Q: A tyrosine on a helix of the target, Fervidicoccus small ribosomal subunit protein eS24, touches both helices of a 71-residue minibinder.

The target sequence is: MSLNEKQPSQIIDLGDQLSLEIVNDVKNPLIGRREISGYVYHQGKGTPSLGVLRTKVAEKMKVDLGSIYVISLVTEYGIGRSKVLFHIYPNKKAAERFVPKYIIERNKTLQEEMQEAEEKEKKQKEKEQKSEEKKEGQ

The starting binder is: SPEEQDDLIDRLYDAFLLRIMRRFEALFARVAQAPESEQERRFDALFEAYDRRLDRLSRAYKRAKAIRAAQ

How do they fit together?

A: That tyrosine is target Y102, which packs against binder Y13, S58, Y61 and K62. Target F98 gathers binder F28, F47 and Y50. All structures and binding effects here are computed, not measured. Residues belong to the binder unless marked as the target's, and the parent sequence is the best design so far.

Q: Does M21->V + E25->I give the target a stronger partner than the starting sequence?

A: No, a far weaker one is predicted, with no reliable pose. In the parent's first helix, M21 rests on target H87, while E25 hydrogen-bonds to target N28 and pairs with target R33. Lost reach or lost charge could be responsible.

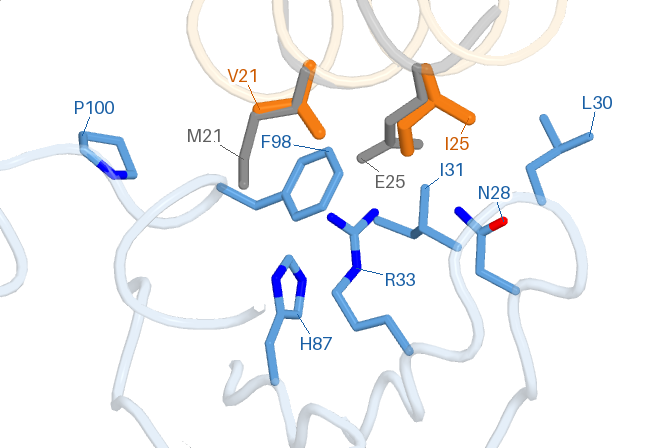
M21->V + E25->I overlaid on the parent pose near target N28, R33 and H87, with old side chains gray, new ones orange and target residues blue. Each close-up shows one of several predicted models, with close polar atoms joined by dashes; some don't hold up in repeat predictions, and the text doesn't count them.

Q: Summarise the binding consequence of L18->W + R22->H + K62->I.

A: Reduced binding is predicted, in a different pose. Position 18 leaves target L85, position 22 loses its salt bridge to target E35, and position 62 moves from target Y102 to target L30.

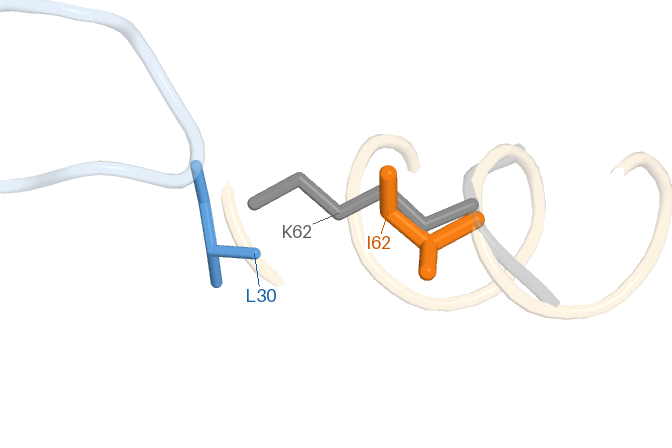
K62->I beside target L30, with the old binder overlaid on the new pose.

Q: Is binding preserved in E25->W + K62->Y?

A: No, predicted binding falls sharply, and the binder's placement is uncertain. Tryptophan cannot replace E25's salt bridge to target R33, though changing K62 beside target Y102 may also matter.

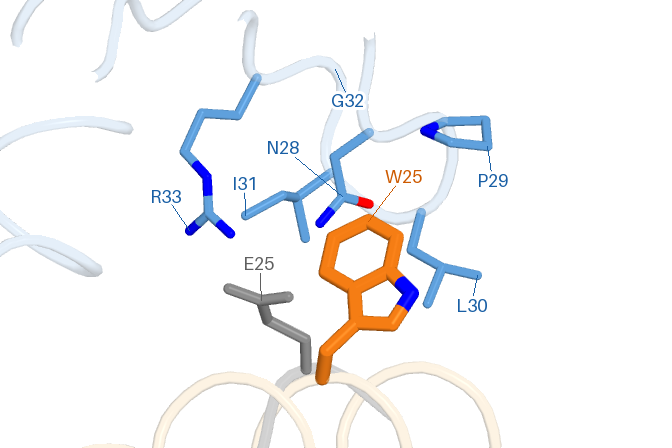
E25->W overlaid on the parent pose near target N28, I31 and R33.

Q: Would F47->L + D51->N + K62->H make the complex more or less stable?

A: Much less stable in the model, with no dependable pose. The mutations plausibly weaken F47's packing against target R97 and F98, and they remove the charge D51 offers target K101.

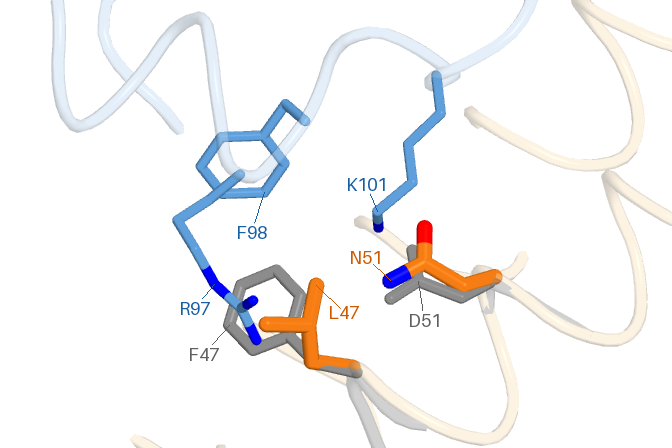
F47->L + D51->N overlaid on the parent pose near target R97, F98 and K101.

Q: Is R22->A + F47->Y + Y61->F a stronger or weaker binder?

A: Far weaker, by prediction. Alanine cannot pair with target E35, and the rings facing target F98 and Y102 respectively gain and lose a hydroxyl. Without a trustworthy pose, the cause stays open.

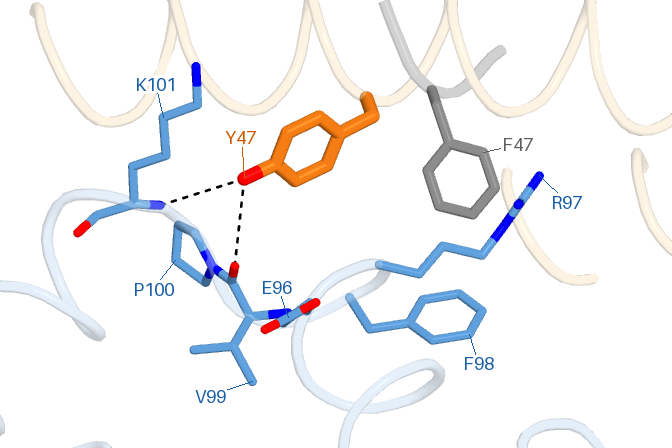
F47->Y near target R97 and F98.

Q: Does L18->A + E25->M hold the target more firmly?

A: No, a much looser hold is expected, and no clear pose emerges. Alanine shortens the side chain resting on target L85, while methionine offers target R33 no charge.

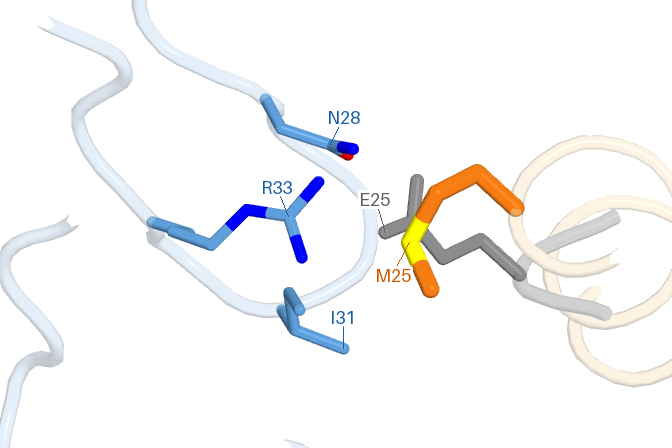
E25->M near target N28, I31 and R33.

Q: Does Y13->S + E25->D make a stronger partner?

A: Yes, a stronger one is predicted, and it becomes the parent sequence. The shorter D25 leaves target I31 but keeps target N28 and R33. S13 gives up target I103 and gains a backbone hydrogen bond with target Y102, while D10 now pairs with target R106. Either mutation could drive the gain.

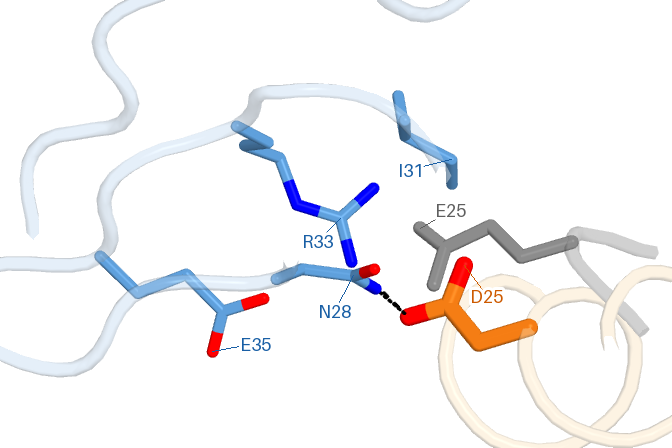
E25->D near target N28, I31, R33 and E35.

Q: What does D25->G + F28->V + D55->E do to binding?

A: It greatly reduces predicted binding and leaves the pose unresolved. Glycine removes the acid facing target R33 and may loosen the helix, while valine lacks the ring that meets target F98.

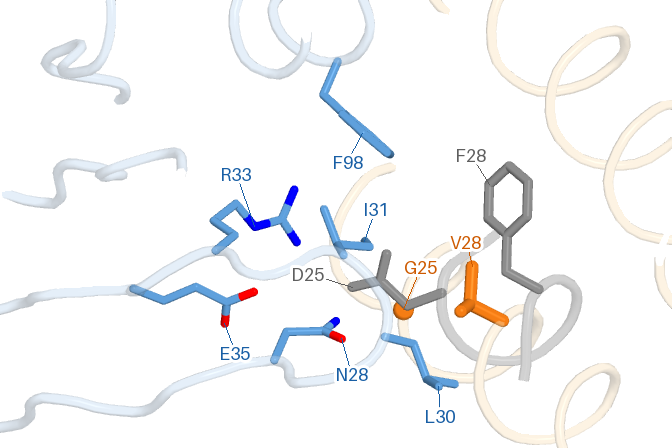
D25->G + F28->V near target R33 and F98.

Q: Does binding survive L17->I + M21->H + F47->L?

A: No, computed binding drops steeply, without a credible pose. The parent residues fit against target P100 and I103, target H87, and target R97 and F98, respectively, so side-chain shape probably matters.

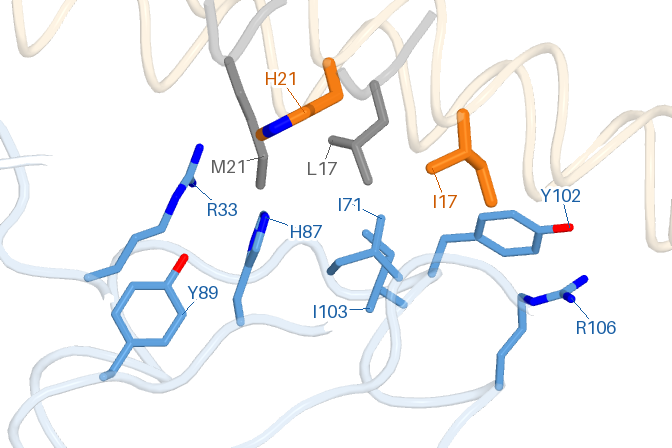
L17->I + M21->H near target H87 and I103.

Q: Would the complex be more or less stable with D10->L + F28->Y + L57->R?

A: Less stable, as modelled. Y28 adds packing with target L30 and I31, but L10 cannot form the salt bridge to target R106, and S13 loses target Y102. Those losses may outweigh the added packing.

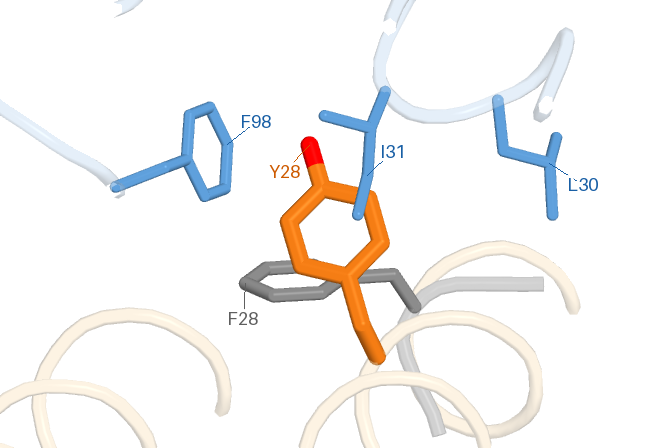
F28->Y near target L30, I31 and F98.

Q: Is the D14->W + Y50->P mutant stronger or weaker?

A: Much weaker in prediction, with no settled placement. The parent's D14 bonds to target S72 and R106, and Y50 hydrogen-bonds to the backbone of target F98. Both side chains are lost, and proline probably disrupts the second helix.

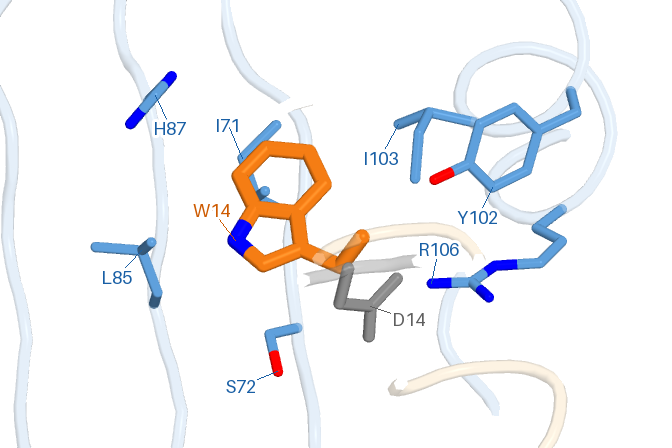
D14->W overlaid on the parent pose near target S72 and R106.

Q: Is the target bound more firmly with M21->L + F47->I?

A: No, far less firmly, the model suggests. L21 only grazes target H87, and L18 loses target L85, while I47 still meets target R97 and F98. Methionine's reach may matter, though this pair does not isolate it.

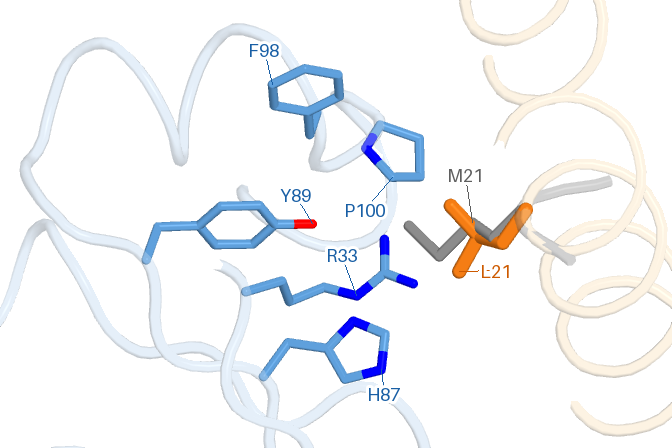
M21->L near target R33, H87 and F98.

Q: Does D14->E + Y61->N give the target a stronger partner?

A: No, a far weaker one is expected. E14 keeps target S72 but loses the salt bridge to target R106, which N61 also stops contacting. L54 and S58 lose their packing with target P100 and Y102, suggesting a poorer seat for the second helix.

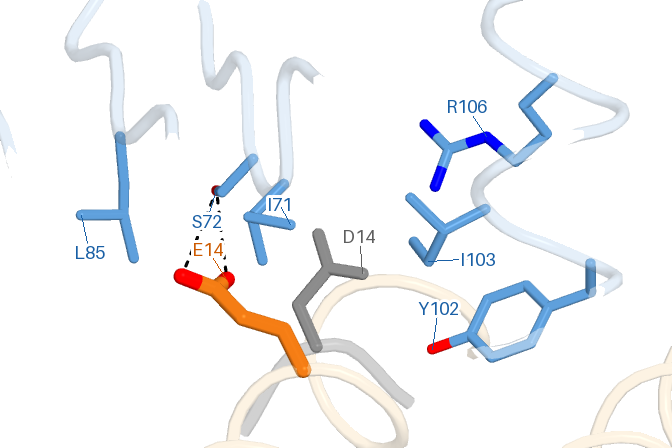
D14->E near target S72, Y102 and R106.

Q: Summarise the effect of D25->E + F28->L.

A: Predicted binding is reduced. E25 retains the salt bridge to target R33 but loses the hydrogen bond to target N28, and L28 no longer packs against target F98.

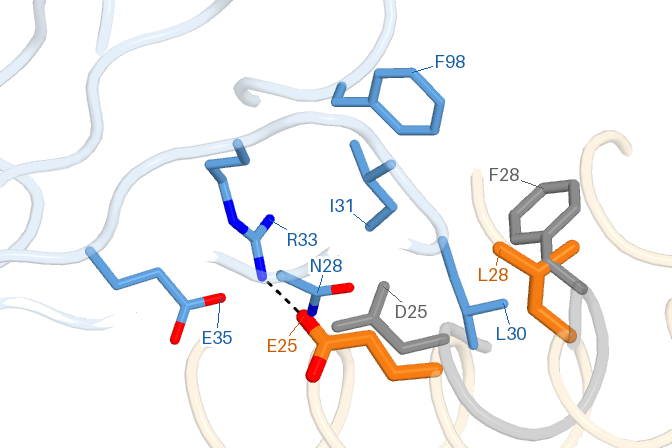
D25->E + F28->L near target N28, R33 and F98.

Q: Is binding preserved in M21->E + D25->H?

A: No, it is computed to fall greatly, with no convincing pose. A charge replaces the nonpolar side chain on target H87, and target R33 loses its acidic partner. Both are plausibly costly.

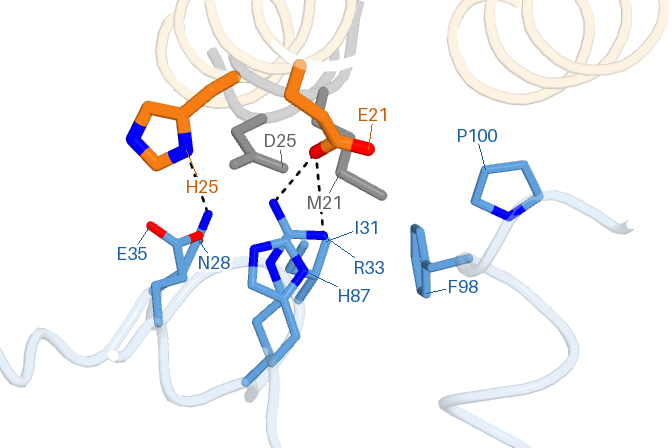
M21->E + D25->H near target R33 and H87.

Q: Would R11->Q + S13->L make the complex more or less stable?

A: About equally stable in prediction, so the parent sequence stays. Q11 still lies against target V74. L13 loses the backbone hydrogen bond with target Y102, perhaps offset by a new hydrogen bond from D7 to target Y77.

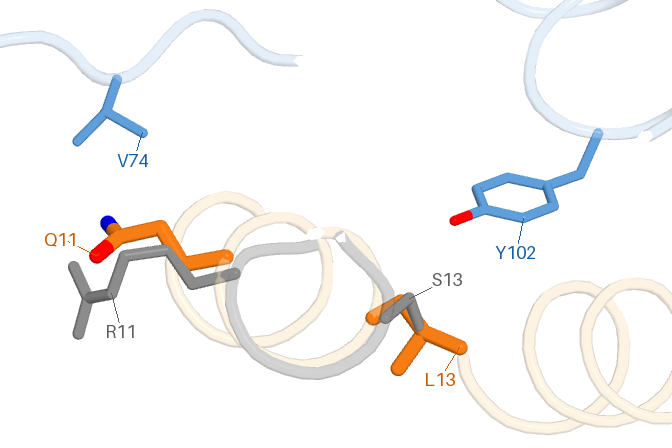
R11->Q + S13->L near target V74 and Y102.

Q: Is D7->R + L17->M stronger or weaker than the parent sequence?

A: Stronger, as predicted, and both mutations carry forward. Flexible M17 keeps target P100 and I103 and also reaches target I71 and Y102, while D14 gains a backbone hydrogen bond with target Y102. R7 only brushes target Y77, but its contribution cannot be separated.

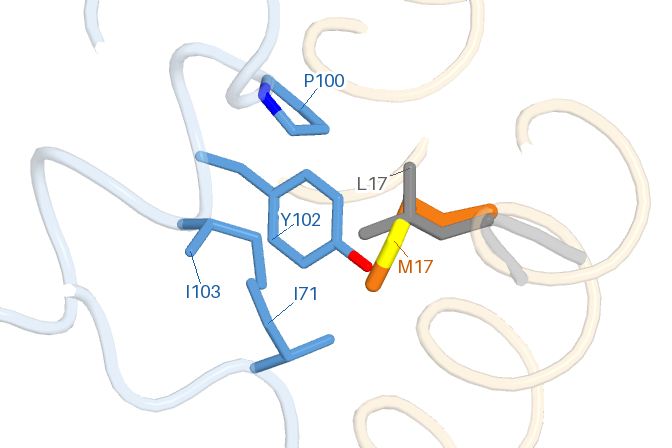
L17->M near target I71, P100, Y102 and I103.

Q: Does F16->R + M17->T + K62->N hold the target more firmly?

A: Yes, more firmly in the model, making this the parent sequence. T17 gives up target I71 and I103, keeps target P100 and hydrogen-bonds to target Y102, so a small polar group seems to suit this spot. R16 makes no lasting contact, N62 skims target Y102, and A32 gains target L30. No single mutation can take the credit.

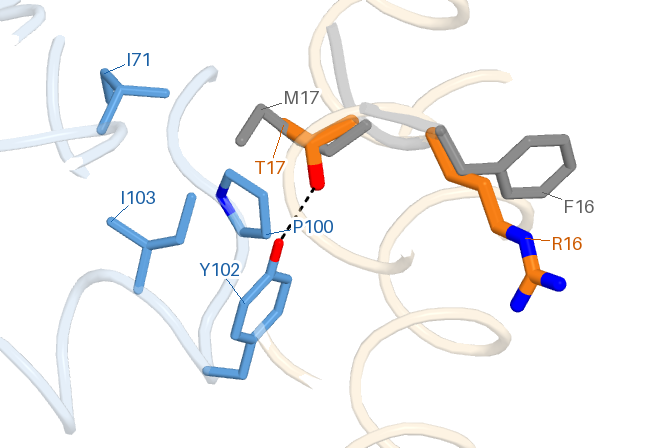
F16->R + M17->T with target P100 and Y102.

Q: Does D25->Y + S58->W make a stronger partner?

A: No, a far weaker one is predicted. Y25 rests on target N28 without the salt bridge to target R33. W58 packs against target K101, Y102 and E105 but loses serine's hydrogen bonds to the target backbone, and D55's salt bridge to target K101 goes too. Bulk seems a poor substitute for these polar contacts.

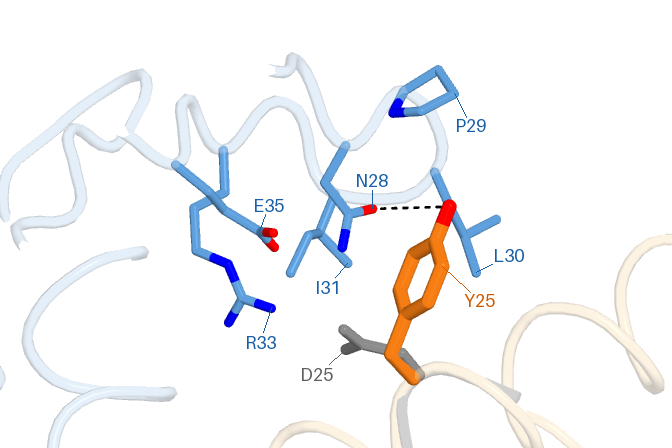
D25->Y near target N28 and R33.

Q: Which design is best overall?

A: The one carrying D7->R + Y13->S + F16->R + L17->T + E25->D + K62->N, predicted to bind far better than the start, with a confidently modelled interface.

Its sequence is: SPEEQDRLIDRLSDARTLRIMRRFDALFARVAQAPESEQERRFDALFEAYDRRLDRLSRAYNRAKAIRAAQ

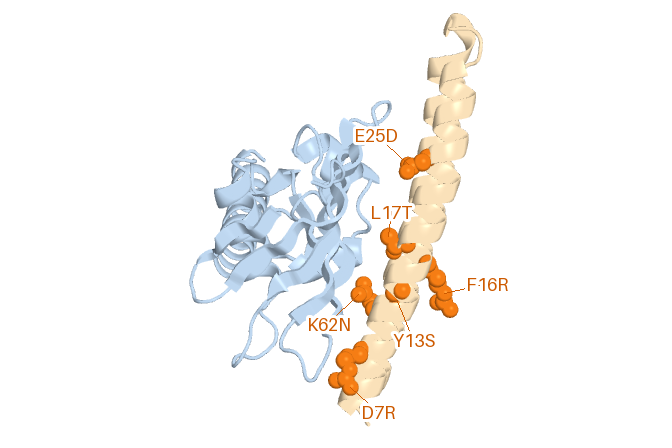
The final complex, target pale blue and binder pale orange, with side chains that differ from the start as orange spheres.

Q: What does this target want from a binder?

A: The predictions favor surrounding target Y102 with small hydrogen-bonding residues at 13, 14, 17 and 58, backed by packing from L57 and Y61. They favor acids opposite basic residues: D10 and D14 for target R106, D25 for target R33, and D55 for target K101. They also favor aromatic F28, F47 and Y50 around target F98, methionine at 21 on target H87, and leucines at 18 and 54 on target L85 and P100.

Because the mutations come in groups, individual preferences are inferences. Still, the predictions argue against removing the acid at 25, shortening M21, trading the rings around target F98 for aliphatic side chains, or putting bulky residues at 14 and 58.